# Reading a nanobody interface on quinol monooxygenase YgiN

The starting design is a nanobody that sets its CDR2 loop against helices and strands of the target, quinol monooxygenase YgiN from Bacteroidota. The structures are modeled, and every verdict on binding is a prediction drawn from them, not a measurement.

Target: MPINLTVVFKSKPEHIEDVRAMLLNLVEKSREEKACLQYDLHHGTKNPEIFIFHEIWESQEGLDLHDQQPYIKKLVAEIPALIQEPAAIYHTELLNL

Starting nanobody: EVQLVESGGGLVQPGGSLRLSCAASGFELSMFYMYWVRQAPGKGLEWVSEIGSLYGSTKYPDSVKGRFTISRDNAKNTLYLQMNSLRPEDTAVYYCAKADVYSGYDGLEYRGQGTLVTVSS

Co-folded model of the target and the binder:
Amino acid sequence: MPINLTVVFKSKPEHIEDVRAMLLNLVEKSREEKACLQYDLHHGTKNPEIFIFHEIWESQEGLDLHDQQPYIKKLVAEIPALIQEPAAIYHTELLNL
Amino acid sequence: EVQLVESGGGLVQPGGSLRLSCAASGFELSMFYMYWVRQAPGKGLEWVSEIGSLYGSTKYPDSVKGRFTISRDNAKNTLYLQMNSLRPEDTAVYYCAKADVYSGYDGLEYRGQGTLVTVSS
């Protein structure tokens, strides 16, 4: 069963451009994974510290492999200094078909 | 100040269960890969569990897969290890550990004092 996620990062104001660049690199690499069905990054227009991913993964196994990628581990090591709070992750299902 | 305090160890018979706890302070558990590792008498450190930061994926070596379960409670900033079907070979000091892989460290730089688990009849 596909896994639908919404992930929210809240950048520190002084690090918005650093976070933007880091998260865009994540989009590029994540979309190369075969299990990645959707990986879209949105930037807050009225809230510039806010970055939102909409992700769909083919399976739990695919998401687990994603979570273990070297570039995700690098992100996790670097991003705490750049954000205001831990990333919020929501597991969802689509209501409107 | 990063601190990790393990608890919940003890003496248990083979086939028994224990739940270990690791109270963290000075950082948010959910921002890092977290580990349980163990050291049996006269042996080196052995990794026994990993929980991912961003998506919360879990990994286990074959020696404990199906018997051990890592989890965390972000509100309490506490990591857990549920150990079932314990065997004498599981006798060890158990440590929780925080990963810091970016700066060239092996990711086990920060760990607590450990909690002793003894599995014996």

Numbering is sequential along each chain, with no antibody scheme. Target residues are marked as such, and all others are the binder's.

In CDR2, Y55 hydrogen bonds to target Y39, E55 and H66, L54 rests on target F9 and I89, and S57 meets target D67. In CDR1, E28 and M31 lie against target P86, while Y102 in CDR3 touches target K74.

## The target's D67 helix and P86 loop

The first candidate changes S to V at position 57, where serine touches target D64 and hydrogen bonds to target D67 through both side chain and backbone. It scores far below the start, which is kept. No reliable pose emerges, plausibly because valine puts a nonpolar branch where an aspartate had a hydroxyl partner.

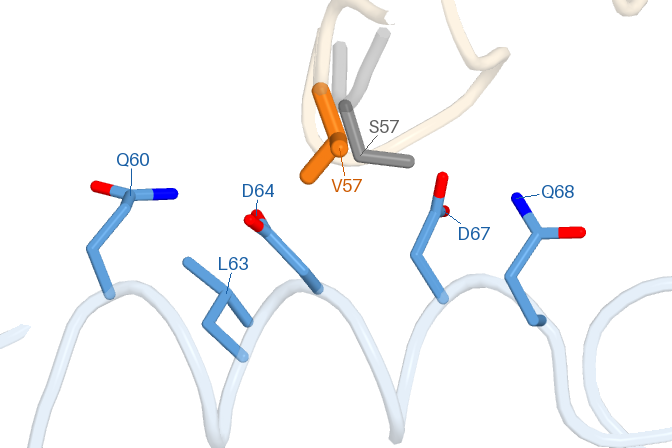
S to V at position 57 near target D64 and D67, with the old side chain gray, the new one orange and target residues blue. Dashes in these pictures mark polar contacts in a single prediction; the discussion ignores those that don't recur across predictions.

Next come E to D at position 28, S to G at position 30 and G to S at position 52. E28 lies against target P86, S30 grazes it, and G52 grazes target D67. This is a better predicted binder and becomes the best design so far. Contacts at 28 and 30 are unchanged, while S52 gains a hydrogen bond to target D67. That bond may outweigh contacts lost by Y33 and S53, though no mutation is isolated.

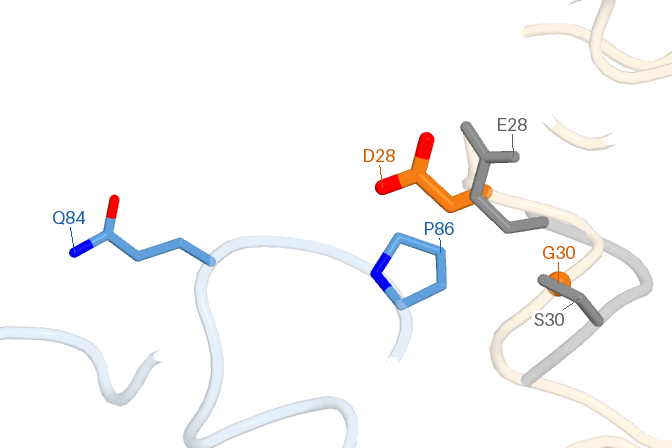
E to D at position 28 and S to G at position 30, beside target Q84 and P86.

On that background, a candidate combines M to F at position 31, K to Q at position 59 and Y to M at position 102. M31 covers target P80, I83, E85 and P86, K59 skims target Q68, and Y102 now touches target A77. The result scores about level and is not kept. F31 covers the same patch and Q59 settles against target Q68, but M102 has no lasting contact, so gains and losses may cancel.

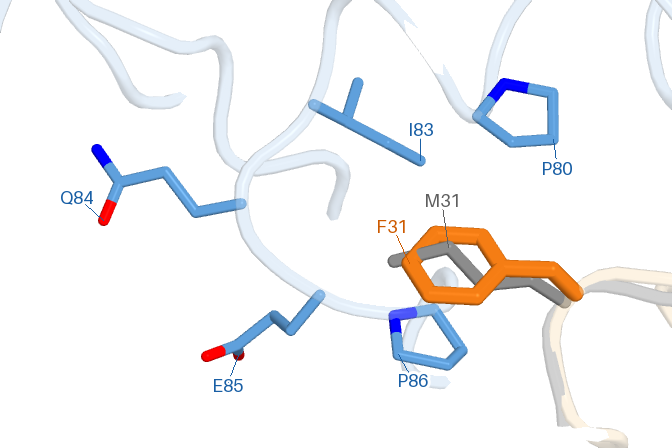
M to F at position 31, with target P80, I83 and P86.

## The CDR2 tip and its flanking loops

Another candidate makes D to Q at position 28, L to I at position 54 and Y to I at position 55. D28 touches target P86, L54 touches target F9 and I89, and Y55 sits among target L5, E55, L63, H66 and D67. Together they are expected to hurt badly and are dropped. The model cannot place the binder with confidence, perhaps because isoleucine lacks tyrosine's reach and hydroxyl.

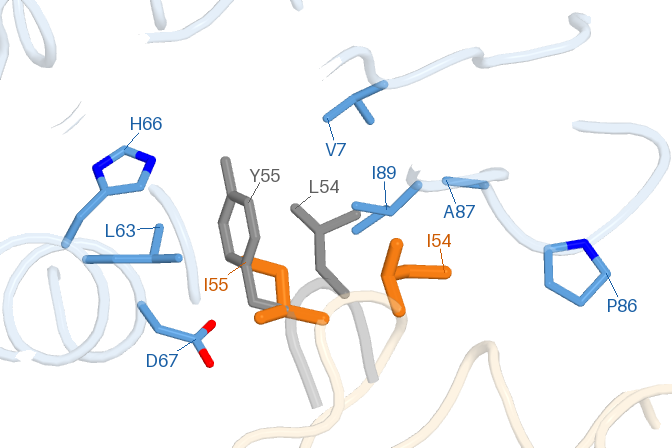
Y to I at position 55 and L to I at position 54, overlaid on the earlier pose near target L63, H66 and I89.

Then come F to I at position 32, Y to K at position 55 and V to L at position 101. F32 leans on target P80, Y55 hydrogen bonds to target E55 and H66, and V101 meets target A77. This much poorer predicted binder is set aside, with no dependable pose. Lysine could in principle pair with target E55, but probably replaces a flat ring poorly.

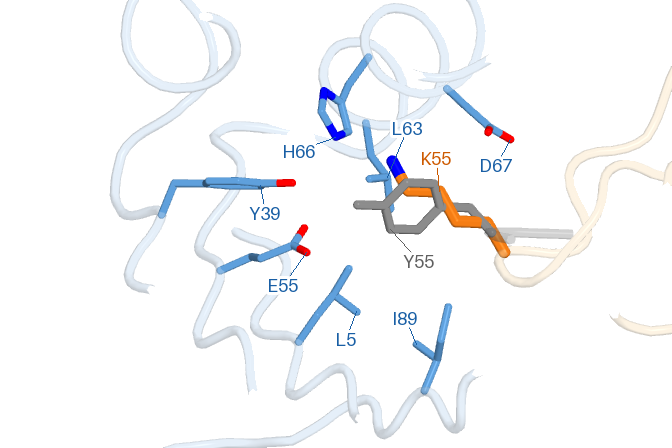
Y to K at position 55, overlaid on the earlier pose near target Y39, E55 and H66.

The next mutations are S to W at position 53, Y to E at position 55 and V to I at position 101. S53 brushes target V76, Y55 occupies its pocket, and V101 touches target A77. The candidate scores far below the best design so far. Its placement is uncertain, but glutamate near target E55 and D67 may be repelled, and tryptophan may crowd the loop.

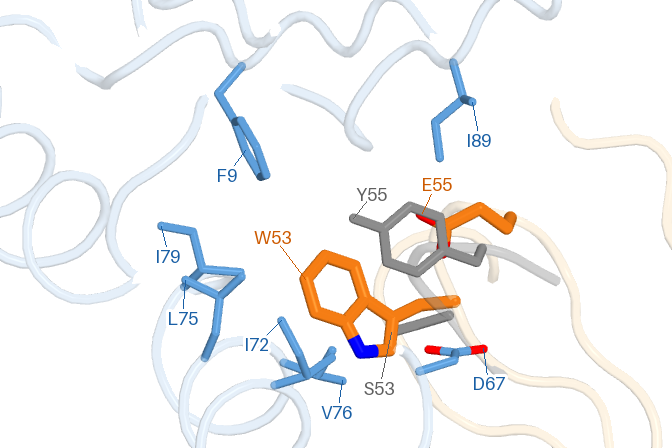
Y to E at position 55 and S to W at position 53, overlaid on the earlier pose near target D67, I72 and V76.

Now take D to E at position 28, M to F at position 31 and S to G at position 52. D28 and M31 lie on the target's P86 patch, and S52 bonds to target D67. The set is predicted to be very harmful and is discarded. E28 and F31 keep the same partners while G52 loses the hydrogen bond, which suggests, without proving, that the serine matters.

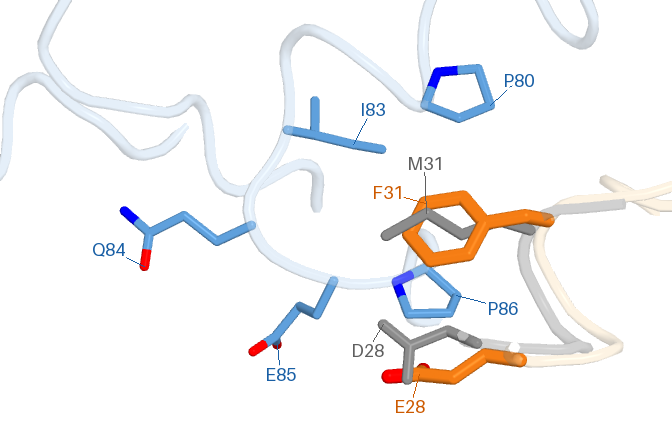
M to F at position 31 and D to E at position 28, near target P80, I83 and P86.

A single mutation, Y to H at position 55, replaces the ring that bonds to target E55 and H66. It scores far below the best design so far and yields no trustworthy pose. Here the loss belongs to position 55 alone. Histidine is aromatic and polar, but probably too short to fill the pocket and reach those partners.

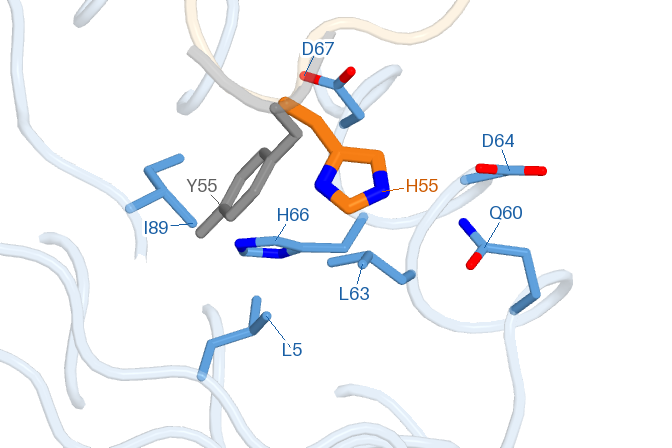
Y to H at position 55, overlaid on the earlier pose near target L5, L63 and H66.

## CDR1 and CDR3 along target K73 to P86

M to F at position 31 now appears alone, replacing the methionine on target P80, I83, E85 and P86. It is predicted to be helpful and is carried forward. F31 keeps those partners, and Y102 adds a contact with target K73. A rigid ring probably fits the prolines and isoleucine better, a benefit apparently masked by the accompanying mutations earlier.

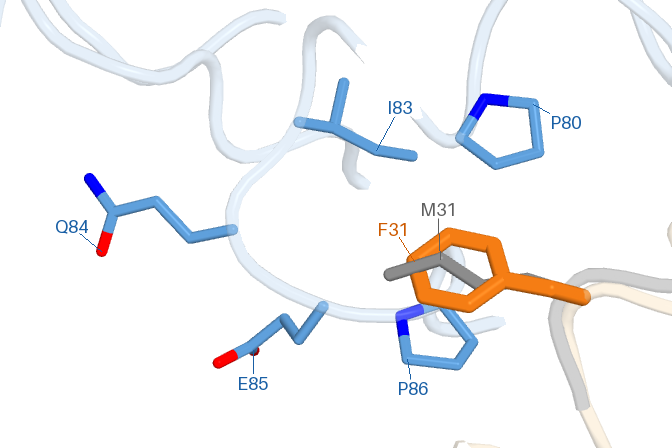
M to F at position 31, against target P80, I83, E85 and P86.

Y to G at position 102 removes the side chain lying on target K73 and A77. The mutation is predicted to be harmless, though it is not kept. Glycine makes no stable contact, and V101 also leaves the target helix, so this packing seems to contribute little overall.

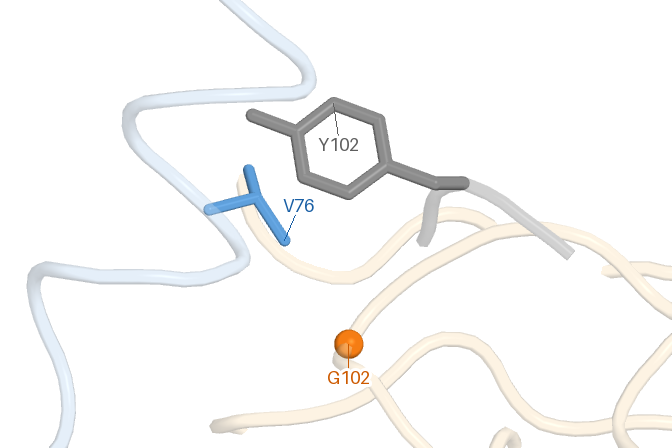
Y to G at position 102 near target V76, with the old binder overlaid on the new pose.

The same Y to G at position 102 then joins S to P at position 53 and G to V at position 104. Y102 touches target K73 and A77, S53 grazes target V76, and G104 has no regular partner. The candidate scores about even, so the best design so far stands. P53 rests on target V76 while positions 101 and 102 disengage, again suggesting that their contacts are dispensable.

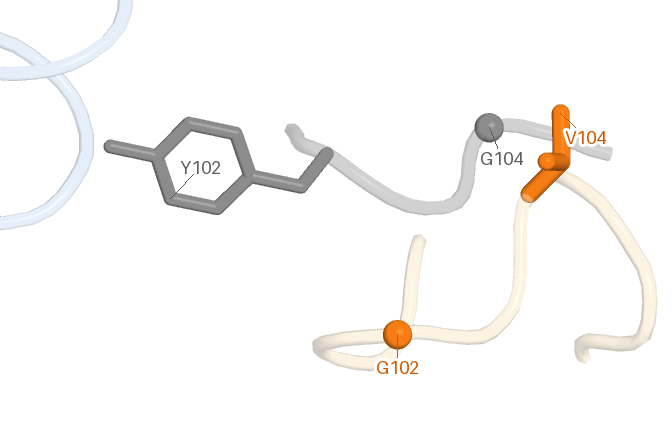
Y to G at position 102 and G to V at position 104, with the old binder overlaid on the new pose and no target residue close enough to draw.

## The ring positions in CDR1 and CDR2

Next are F to I at position 31, Y to F at position 33 and Y to L at position 55. F31 covers the proline patch, Y33 touches target V76, and Y55 bonds to target Y39, E55 and H66. This far poorer predicted binder is dropped. There is no convincing pose to inspect, but leucine's inability to make those bonds is a likely contributor.

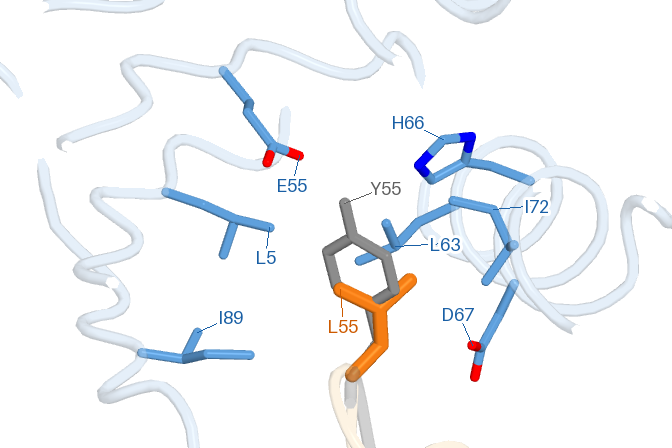
Y to L at position 55, overlaid on the earlier pose near target L5, E55 and H66.

Another candidate carries D to V at position 28, L to W at position 54 and Y to F at position 55. The old residues touch target P86, target F9 and the tyrosine pocket, respectively. It scores far below the best design so far, with its placement unresolved. The missing hydroxyl, the tryptophan's bulk or both could be responsible.

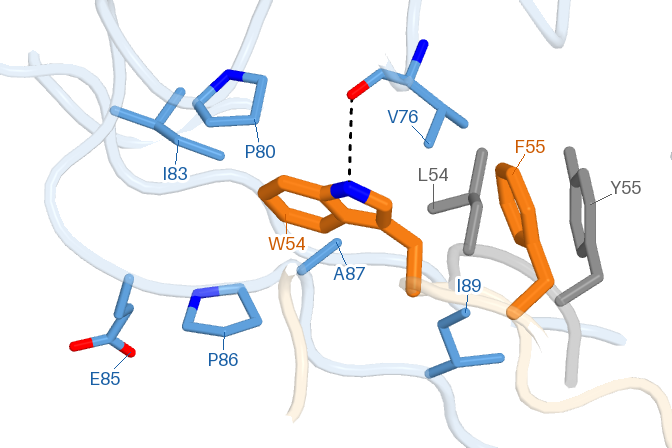
Y to F at position 55 and L to W at position 54, with target V76, P86 and I89.

D to V at position 28 also comes with F to Y at position 31 and V to I at position 101. D28 and F31 share target P86, and V101 lies along target K73, V76 and A77. The combination is expected to hurt and is not kept. Y31 adds a hydrogen bond to the backbone of target E85, V28 still meets target P86, and I101 only grazes target A77. The new bond may not repay the cost of removing water from the hydroxyl, though any of the mutations could be responsible.

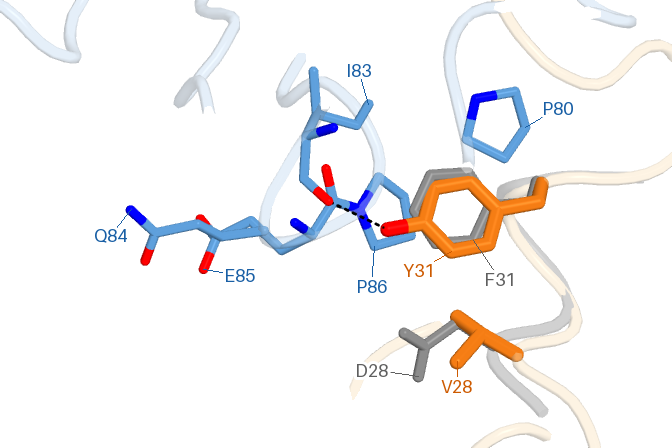
F to Y at position 31 and D to V at position 28, near target I83, E85 and P86.

## The outer part of CDR3

Here the mutations are Y to D at position 105, D to G at position 106 and G to E at position 107. None of the old residues has a consistent target contact. The candidate scores above the best design so far and replaces it. D105 just reaches target K73, L54 gains target V76 and Y102 gains target P80, while V101 loses its contacts. Charge attraction or a reshaped loop may contribute, but the contacts do not clearly explain the gain.

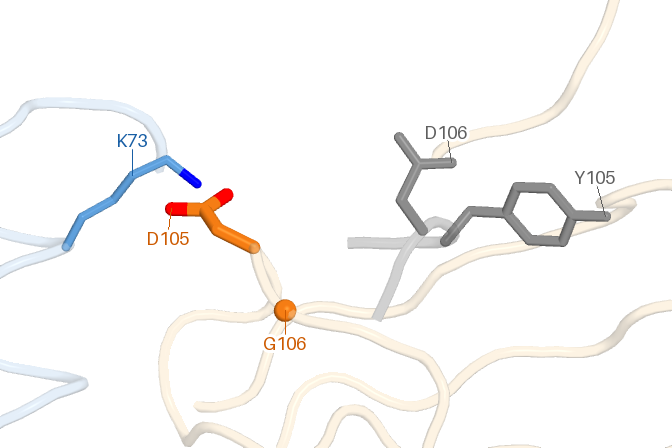
Y to D at position 105 and D to G at position 106 near target K73, with the old binder overlaid on the new pose.

## CDR2 around target D64 and D67

That design receives G to W at position 30, Y to R at position 55 and S to Q at position 57. G30 skims target P86, Y55 fills its pocket, and S57 now bonds to target D64 and D67. The set is predicted to be strongly harmful and is discarded. No clear pose forms, possibly because longer, flexible side chains cannot reproduce CDR2's hydrogen bond geometry.

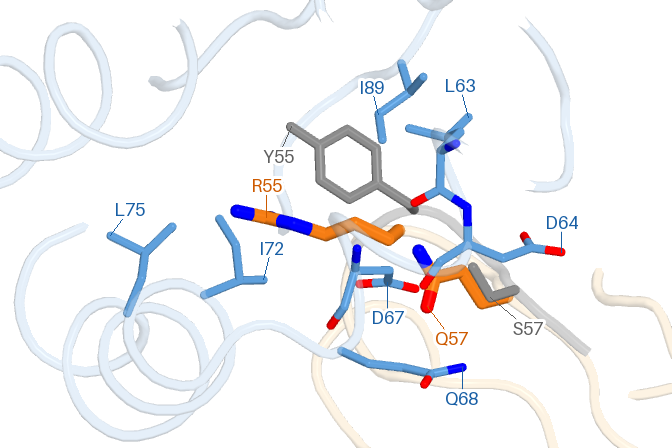
Y to R at position 55 and S to Q at position 57, overlaid on the earlier pose near target L63, D64 and D67.

Y to R at position 55 is also combined with Y to F at position 33 and S to L at position 52. Y55 bonds to target Y39, E55 and H66, Y33 lightly touches target D67, K73 and V76, and S52 bonds to target D67. The result is a much poorer predicted binder, has no settled pose and is dropped. Losing the hydroxyls at 52 and 55 is a plausible cause.

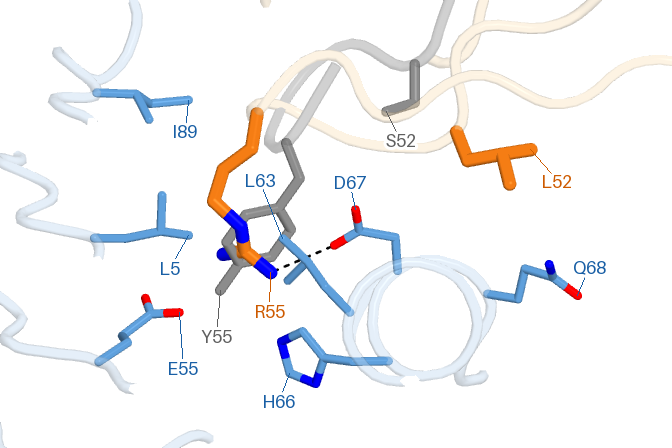
Y to R at position 55 and S to L at position 52, overlaid on the earlier pose near target E55, H66 and D67.

A further candidate makes S to L at position 57, Y to I at position 102 and S to Y at position 103. S57 bonds to target D64 and D67, Y102 rests on target A77 and P80, and S103 brushes target K73, V76 and A77. It scores far below the best design so far. L57 touches target L63 and D67 without hydrogen bonding, I102 retains target A77, and Y103 meets target K74. As with valine, a nonpolar residue at 57 probably leaves the aspartates poorly satisfied.

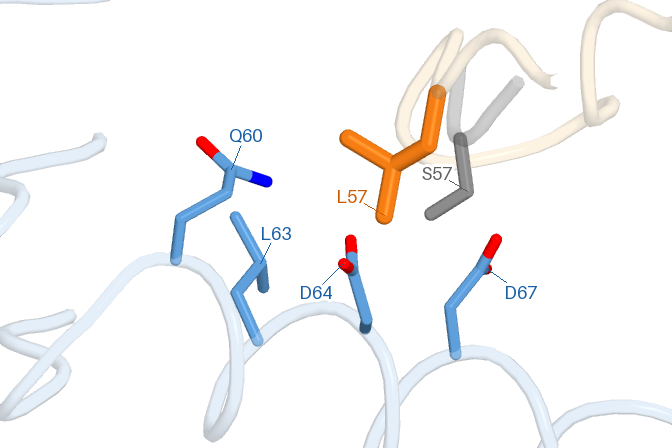
S to L at position 57, near target L63, D64 and D67.

## What this target wants from a binder

The overall best design carries D28, G30, F31, S52, D105, G106 and E107. It is a far better predicted binder than the start, with a confidently modeled interface.

Final nanobody: EVQLVESGGGLVQPGGSLRLSCAASGFDLGFFYMYWVRQAPGKGLEWVSEISSLYGSTKYPDSVKGRFTISRDNAKNTLYLQMNSLRPEDTAVYYCAKADVYSGDGELEYRGQGTLVTVSS

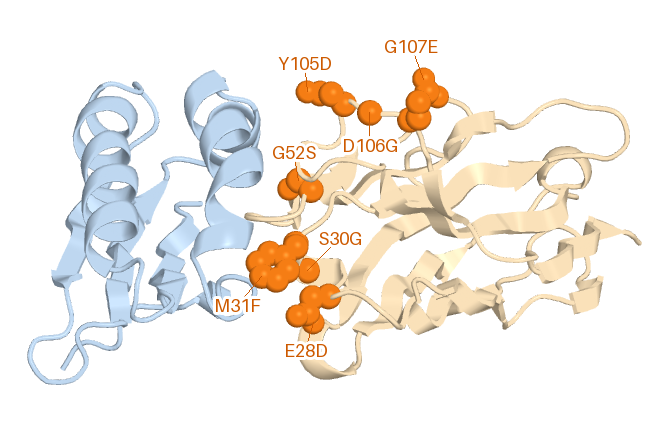
The final complex, with the target pale blue, the binder pale orange and side chains that differ from the start as orange spheres.

The predictions favor tyrosine at 55, with its ring against target L5 and L63 and hydrogen bonds to target Y39, E55 and H66. Every candidate replacing it scores far lower, although only histidine is tested alone. They also favor small hydroxyl side chains at 52 and 57, facing the acidic helix around target D67, and phenylalanine at 31 on target P80, I83 and P86. L54 supplies nonpolar contact with target F9 and V76, but is never varied alone.

CDR3 looks more permissive: Y102 can go at little predicted cost, and D105, G106 and E107 are expected to help as a group. The predictions argue against replacing Y55, putting nonpolar side chains against the target's aspartates, and assuming that an extra hydrogen bond on the proline patch will improve a design.